Interviewer: The target is N-(5'-phosphoribosyl)anthranilate isomerase: MQLDIKICGLKTEDAIAAALDGGASHVGFIFFPKSPRNVDIETAARLRHLASGRAQAVAVTVDADDEMLDRIVEGMRPDVLQLHGHERPVRVEALKKRYHLPVMKAVSVREASDLEVLPAYRGVADRFLLDAKPPAGAELPGGNGIPFDWSLLASLDGKVDYMLSGGLSAVNIGEALSIARPRGIDISSGVERAPGEKDPDLIRAFFSAVRAARGKRE

The starting minibinder is: MNLTDEEVEELVRDMRENNKPAFYAFYFSFTGQDASKGDDAGLAYYYKMFKAMYSGDPETYDELYI

Modelled complex:
């Protein structure tokens, strides 16, 4: 079974090369000035060209207006738009008509009720990215630091095409895949040596951990 | 997001004095890395994220996450 693997927040040639060499299906570029992972359009255009024929280039935005999206689409030519803000279904539909690109809608999941929004996007969003978030105000269990209960996603198995995102790393991907059955996974901070600074060795280690997790399951 | 040098120092001091074990577990779970080997700017960034999570401020957490 083919698992999509997205490496997001890329800003450098060595990081994208490691992602592509590992077999990434998607490479992500973040356009959000508040983020340490923010990339300018010119750099993203250069880097996405390296992925041509190997992986889909994803432009990630947060509640971006038409002017910003026009600049990104024209300047970088992404293969997929990932909408990571509070974009309503009507906005998603409008953007698909405007750009004729597949749209992945990110949905923050802290508890099971957050999944109730998904039906409103059916027929307009092409895919979901389920961004696993820790419960607000929760007291940490000592030493464990586990931010999300992946079993919340069990009701989606086989019914919803989603990428699992949120706090994934080489350390936890085996557990995550033993509990959830996503069609893809997305990682960003878990392969960084510092916020916004991808580490090619961590990227390679992540792909090794995914292979190990899949070999054990099969 | 830009933290001043003063903000970095304050966050790291608060982390080390008040929340070190819990933050180290969070950091390892989130990054796969040992916080004892992290630089202060990176630790401060993730500690602010950690605090936003436990203060019930999901908007700040989400902004720092992406």
């Amino acid at each position: 079974m083919q698992l999509d693997i997205k490496i997001c927040g890329l800003k450098t040639e060595d990081a994208i090369a490691a992602a592509l060499d590992g077999g990434a299906s998607h490479v992500g570029f973040i356009f959000f000035p508040k983020s340490p992972r923010n990339v300018d359009i010119e750099t993203a255009a250069r880097l996405r060209h390296l992925a041509s024929g190997r992986a889909q280039a994803v432009a990630v935005t947060v509640d971006a207006d038409d002017e910003m999206l026009d600049r990104i689409v024209e300047g970088m030519r992404p293969d997929v738009l990932q909408l990571h803000g509070h974009e309503r279904p009507v906005r998603v539909e409008a953007l698909k008509k405007r750009y004729h690109l597949p749209v992945m809608k990110a949905v923050s999941v802290r508890e099971a009720s957050d999944l109730e929004v998904l039906p409103a996007y059916r027929g307009v969003a092409d895919r979901f990215l389920l961004d696993a978030k820790p419960p607000a105000g929760a007291e940490l269990p000592g030493g464990n630091g586990i931010p999300f209960d992946w079993s919340l996603l069990a009701s989606l198995d086989g019914k919803v095409d989603y990428m699992l995102s949120g706090g994934l790393s080489a350390v936890n991907i085996g557990e995550a895949l033993s509990i959830a059955r996503p069609r893809g996974i997305d990682i960003s901070s878990g392969v960084e040596r510092a916020p916004g600074e991808k580490d090619p060795d961590l990227i390679r280690a992540f792909f090794s951990a995914v292979r190990a997790a899949r070999g054990k399951r099969e | 997001m830009n933290l001043t040098d003063e903000e970095v120092e304050e966050l790291v001091r608060d982390m080390r004095e008040n929340n070190k074990p819990a933050f180290y577990a969070f950091y390892f779970s989130f990054t796969g890395q040992d916080a004892s080997k992290g630089d202060d700017a990176g630790l401060a960034y993730y500690y602010k994220m950690f605090k936003a999570m436990y203060s019930g401020d999901p908007e700040t957490y989400d902004e720092l996450y992406i």

Designer: All structures and binding outcomes here are computational predictions, and none has been measured.

Interviewer: How does the Tyr65His variant compare with its parent, the starting design, in predicted affinity?

Designer: It falls short. The binder's Tyr65, in helix 4, lies against target Asp131 and Gly166 and makes hydrogen bonds with target Arg37 and the Gly166 backbone. With histidine, the binder has no reliable placement, so the contacts cannot explain the loss.

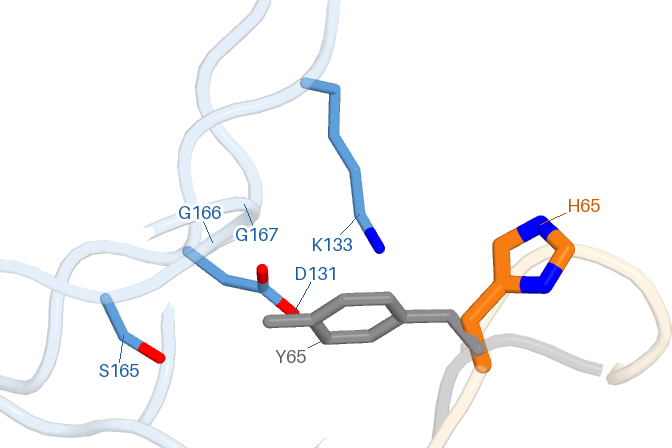
Tyr65His near target Asp131 and Gly166, with the old side chain gray, the new one orange and target residues blue. These views use one predicted model apiece and draw its polar contacts as dashes; the text counts only contacts that most of the models share.

Interviewer: Does Gln33Glu improve complementarity at the interface?

Designer: No, predicted binding worsens. Gln33, in a binder loop, hydrogen-bonds to the backbone of target Glu192. A glutamate side chain lacks the amide donor and would bring negative charge near an acidic residue. That may be the cause, though the variant's pose is uncertain.

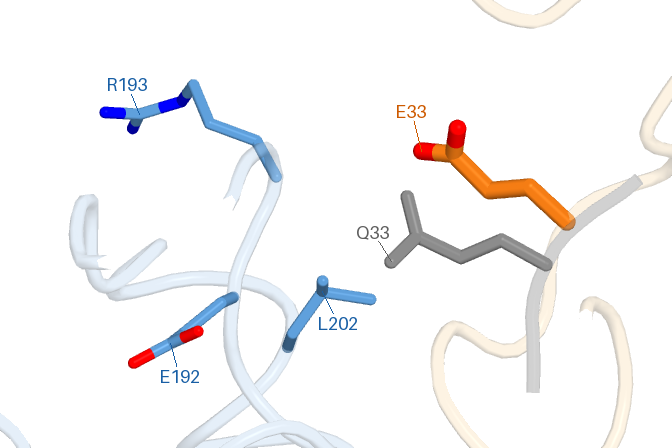
Gln33Glu laid onto the parent's pose, with target Glu192, Arg193 and Leu202.

Interviewer: Would Phe30Leu disrupt binding?

Designer: No, it greatly enhances predicted binding, and this variant becomes the parent. Phe30, in binder helix 2, rests on target Gly167, whereas the leucine makes a backbone hydrogen bond to target Ser189. Elsewhere, binder Glu63 gains packing against target Phe32 and Lys34, while binder Ser29 loses its packing against target Gly145 and binder Tyr65 lets go of target Gly166. The smaller side chain may let the whole binder settle differently.

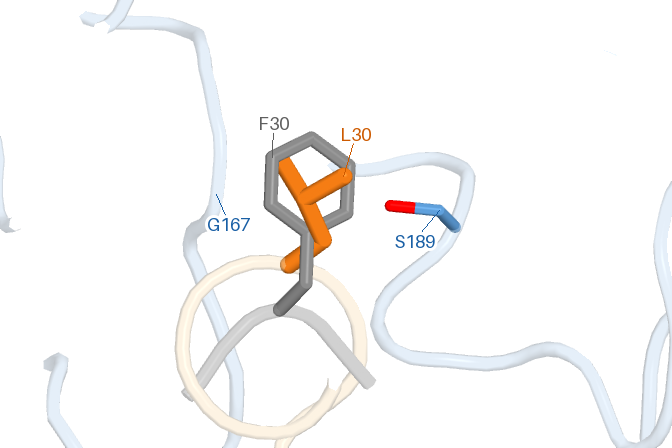
Phe30Leu beside target Gly167 and Ser189.

Interviewer: Does Ile66Arg reduce affinity?

Designer: Yes, predicted affinity drops sharply. Ile66, the binder's last residue, nestles among target Ile30, Phe32, Val62 and His84, while its backbone hydrogen-bonds to target Ser35 and Arg37. The variant cannot be placed with confidence. A long, charged side chain probably suits this largely hydrophobic pocket poorly.

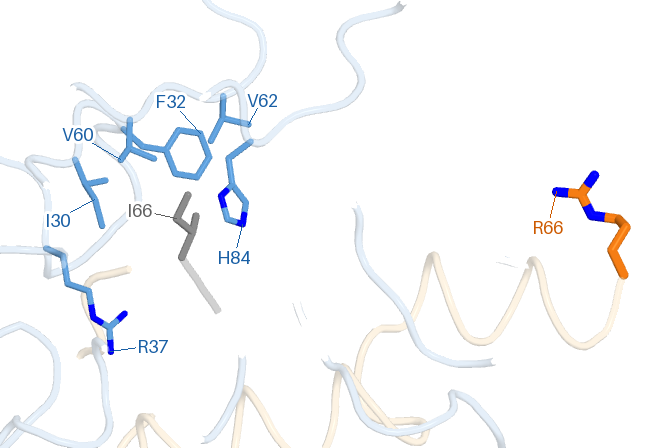
Ile66Arg laid onto the parent's pose, among target Ile30, Phe32, Val62 and His84.

Interviewer: Do Tyr54Leu and Tyr65Ser together impair binding?

Designer: Yes, modelled binding is badly impaired. In the parent, Tyr54 of helix 3 lies along the target loop at Ala138, Glu139 and Leu140, and binder Tyr65 contacts target Arg37, Asp131 and Lys133. Both rings go at once and no dependable pose emerges, so this variant alone cannot assign the blame.

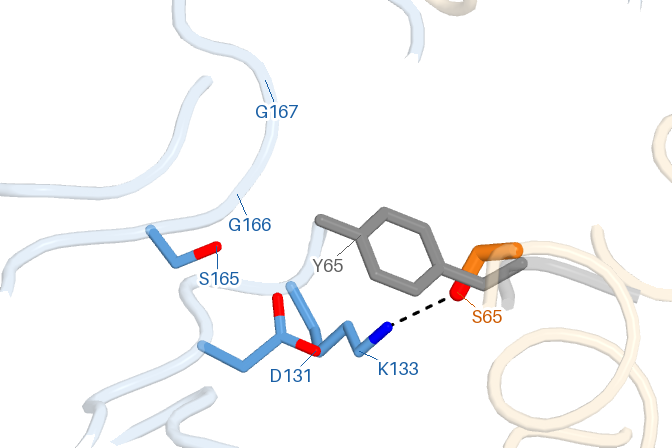
Tyr65Ser near target Asp131, Lys133 and Gly166.

Interviewer: Any binding benefit from Ala25Glu with Phe28Gln?

Designer: None, the pair is a predicted liability. Both sit in binder helix 2. Position 25 only grazes target Gly145 with either residue, while glutamine gives up the contact Phe28 makes with target Val171. Binder Glu63 also loses its packing against target Lys34. Lost packing or the added charge could be responsible.

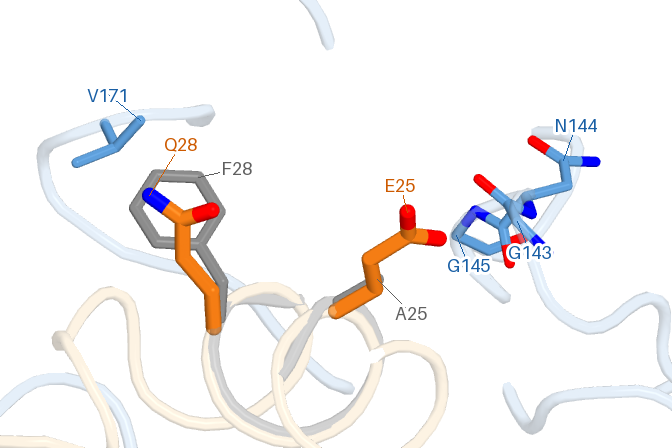
Ala25Glu and Phe28Gln with target Gly143, Asn144, Gly145 and Val171.

Interviewer: How does Tyr65Ser alone compare with the parent?

Designer: It is predicted to outperform the parent, and takes its place. Serine trades the tyrosine's contacts with target Arg37, Asp131 and Lys133 for a hydrogen bond to Lys133. A small polar group may fit here more easily than either a tyrosine or a histidine ring. The result also points to Tyr54Leu as the damaging edit in the earlier pair.

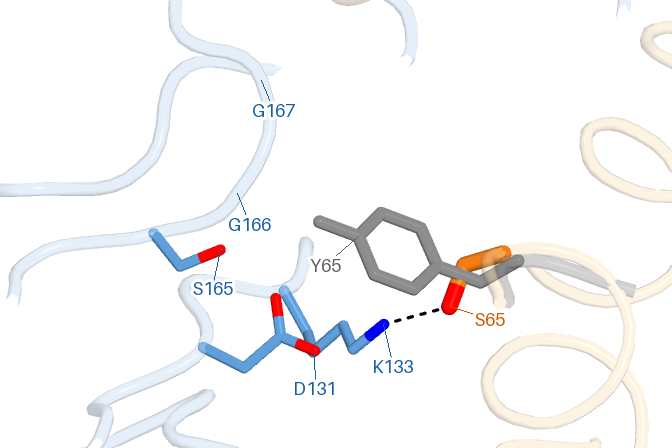
Tyr65Ser with target Asp131, Lys133 and Ser165.

Interviewer: Does Phe50Val improve the fit to the target?

Designer: No, computed binding is far worse. Phe50, in binder helix 3, presses against target Leu140, and valine keeps no stable contact, presumably because it is too short. Binder Phe26 picks up target Pro141, but binder Leu30 loses its backbone hydrogen bond to target Ser189.

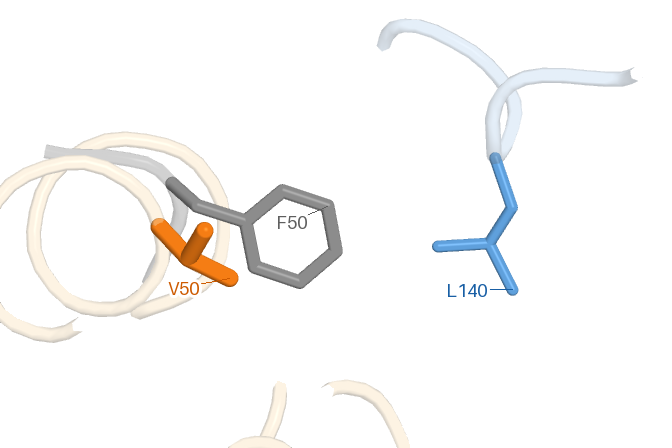
Phe50Val beside target Leu140.

Interviewer: Would Gly38Leu with Pro58Glu disrupt binding?

Designer: No, predicted binding is much stronger, and this becomes the parent. In a binder loop, Leu38 reaches target Ala194, where glycine has no lasting contact. In helix 4, Glu58 keeps the proline's contact with target Ala136 and adds packing and a salt bridge with target Arg110. Neither edit can take the credit alone.

Other contacts shift too. Binder Thr31 and Gln33 now lean on target Ser189 and Leu202 respectively, and binder Tyr45 hydrogen-bonds to target Arg37. The hydrogen bonds from binder Leu30 to target Ser189 and from binder Gln33 to target Glu192 disappear.

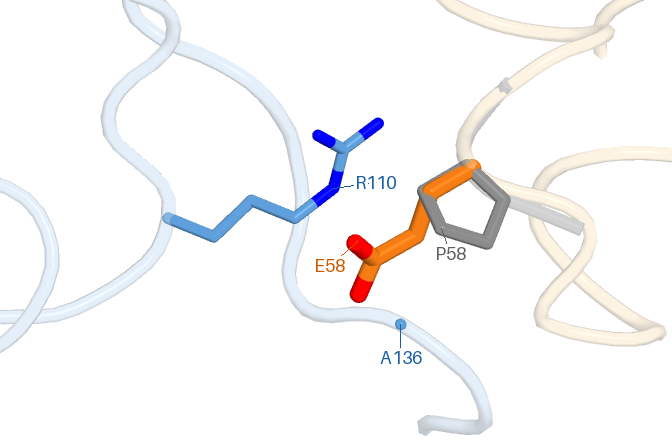
Pro58Glu beside target Arg110 and Ala136.

Interviewer: Does Leu30Tyr reduce affinity?

Designer: No, predicted affinity seems steady, and the parent stays. Binder Leu30 now only brushes target Gly167, Leu168 and Ser189, while tyrosine sits against target Phe148, Gly167 and Ser189. The added contact brings no clear gain. Since tyrosine is tolerated here, size alone does not explain leucine's earlier advantage over phenylalanine.

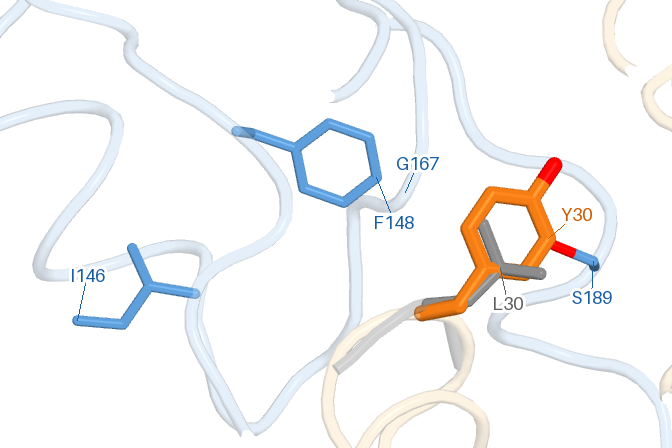
Leu30Tyr with target Phe148, Gly167 and Ser189.

Interviewer: Do Phe50Ile and Ile66Trp impair binding?

Designer: Yes, predicted binding is severely impaired, although most contacts survive. Binder Ile50 still meets target Leu140, and binder Trp66 still meets target Phe32, Val62 and His84. Position 66 loses its backbone hydrogen bond to target Arg37, and binder Asp62 loses its hydrogen bond to target Ser108. Tryptophan may be too bulky, or isoleucine a poor substitute for the ring, or both.

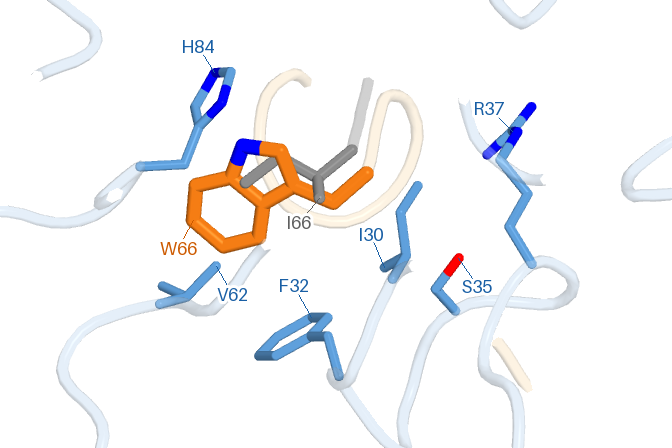
Ile66Trp among target Phe32, Arg37, Val62 and His84.

Interviewer: Any benefit from Gly32Thr with Ile66Ala?

Designer: None, they are a large predicted liability. Gly32, in a binder loop, lightly touches target Ser169 and Val171, and binder Ile66 occupies the pocket at target Phe32, Val62 and His84. Alanine might underfill that pocket, and threonine might strain the loop, but the variant has no trustworthy pose to support either idea.

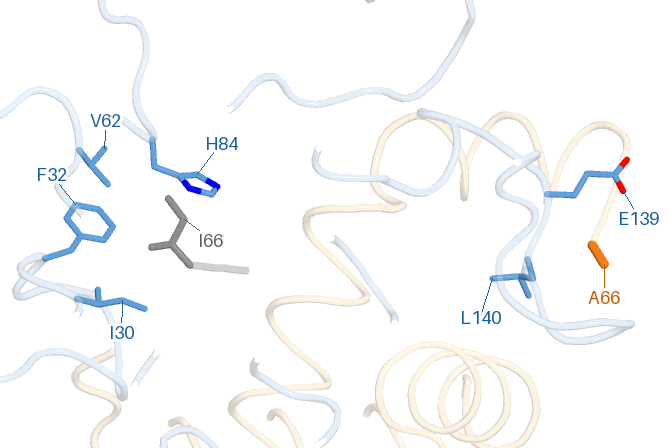
Ile66Ala laid onto the parent's pose, near target Phe32, Val62 and His84.

Interviewer: How does Ala25Thr compare with the parent in affinity?

Designer: It matches closely in the predictions and is not kept. The binder's alanine skims target Pro141 and Gly145, while threonine rests on target Gly143, and binder Met53 gains contact with target Leu140. This glycine-rich target loop seems to accept a slightly larger neighbor without rewarding it.

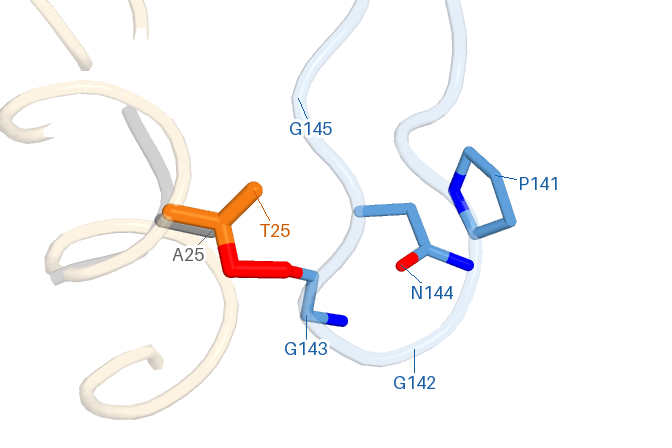
Ala25Thr alongside target Pro141 through Gly145.

Interviewer: Do Ala22Ser and Glu58His improve complementarity?

Designer: No, modelled binding is essentially unchanged, so the parent stays. In binder helix 2, serine makes lighter contact with target Leu140 than alanine does. Binder His58 still lies against target Arg110 and Ala136, without the salt bridge. That suggests the bridge is dispensable, and cautions against crediting it for the gain from Gly38Leu with Pro58Glu.

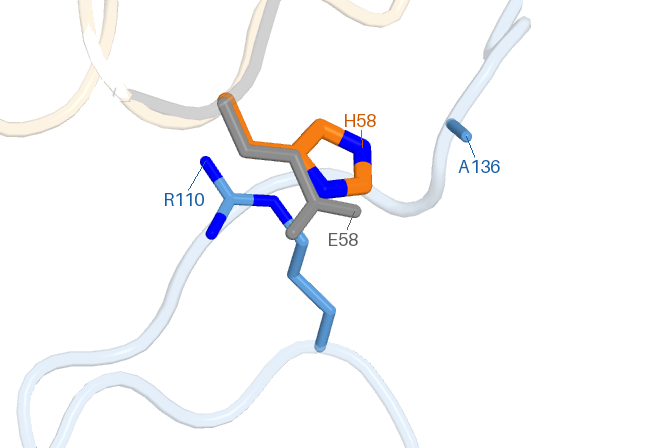
Glu58His beside target Arg110 and Ala136.

Interviewer: Would Asp62Trp disrupt binding?

Designer: No, predicted binding looks undisturbed, though the edit is not carried forward. Asp62, in binder helix 4, forms salt bridges with target Arg110 and Lys133 and a hydrogen bond with target Ser108. Tryptophan instead lies against target Val62, Gly85 and His86. The new packing may offset the lost polar interactions.

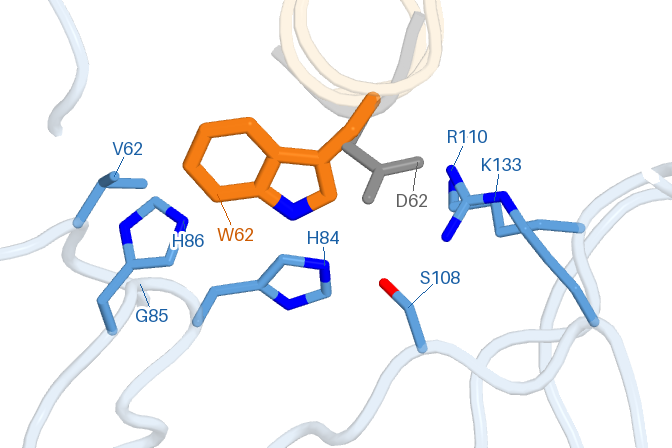
Asp62Trp with target Val62, His86, Ser108, Arg110 and Lys133.

Interviewer: Does Phe28Arg reduce affinity?

Designer: No, computed affinity holds about level, and the parent is retained. The binder's phenylalanine touches target Val171, while arginine finds no consistent partner. Losing that contact is therefore unlikely to be the whole explanation for Ala25Glu with Phe28Gln. Glutamate at binder position 25 becomes more suspect, though no variant isolates it.

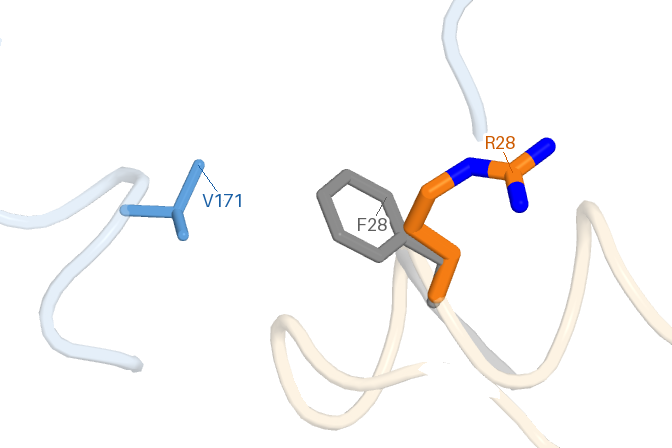
Phe28Arg beside target Val171.

Interviewer: Does Ala22Leu impair binding?

Designer: No, predicted binding is left intact, with no gain to carry forward. Binder Ala22 sits against target Leu140, and leucine, despite its size, only grazes it. Together with the serine variant, this suggests a tolerant position, although a new hydrogen bond from binder Ser29 to the backbone of target Gly145 could be compensating.

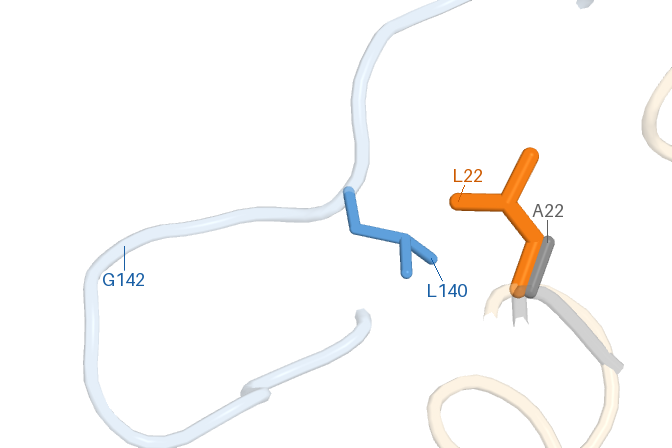
Ala22Leu near target Leu140 and Gly142.

Interviewer: Which design ranks best overall?

Designer: The one carrying Phe30Leu, Gly38Leu, Pro58Glu and Tyr65Ser, which is predicted to bind far better than the start. Its sequence is: MNLTDEEVEELVRDMRENNKPAFYAFYFSLTGQDASKLDDAGLAYYYKMFKAMYSGDEETYDELSI

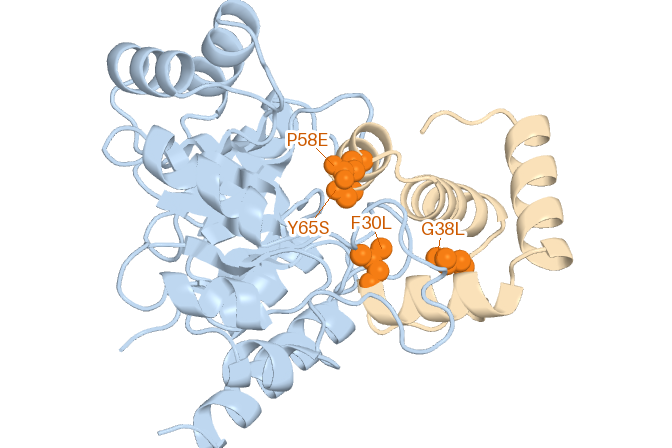
The final complex, with the target pale blue, the binder pale orange and side chains that differ from the start as orange spheres.

Interviewer: What does this target want from a binder?

Designer: The predictions favor well-fitted hydrophobic side chains at two sites. One is the target pocket of Phe32, Val62 and His84, filled by binder Ile66, whose backbone also bonds to target Ser35 and Arg37. The other is target Leu140, covered by the rings of binder Phe50 and Tyr54. Binder Tyr45, Tyr46, Met53 and Tyr61 pack against target prolines, though no variant tests them.

On the binder, the predictions also favor a small polar serine at 65, leucine over phenylalanine at 30, with tyrosine comparable to leucine, and leucine at 38 paired with glutamate at 58, where histidine also seems acceptable. Positions 22, 28 and 62 tolerate quite different side chains, and 25 accepts threonine.

They argue against arginine at binder position 66, and probably against much larger or smaller residues there. They also disfavor aliphatic replacements for the rings at 50 and probably 54, histidine at 65, and glutamate at 33 and possibly 25.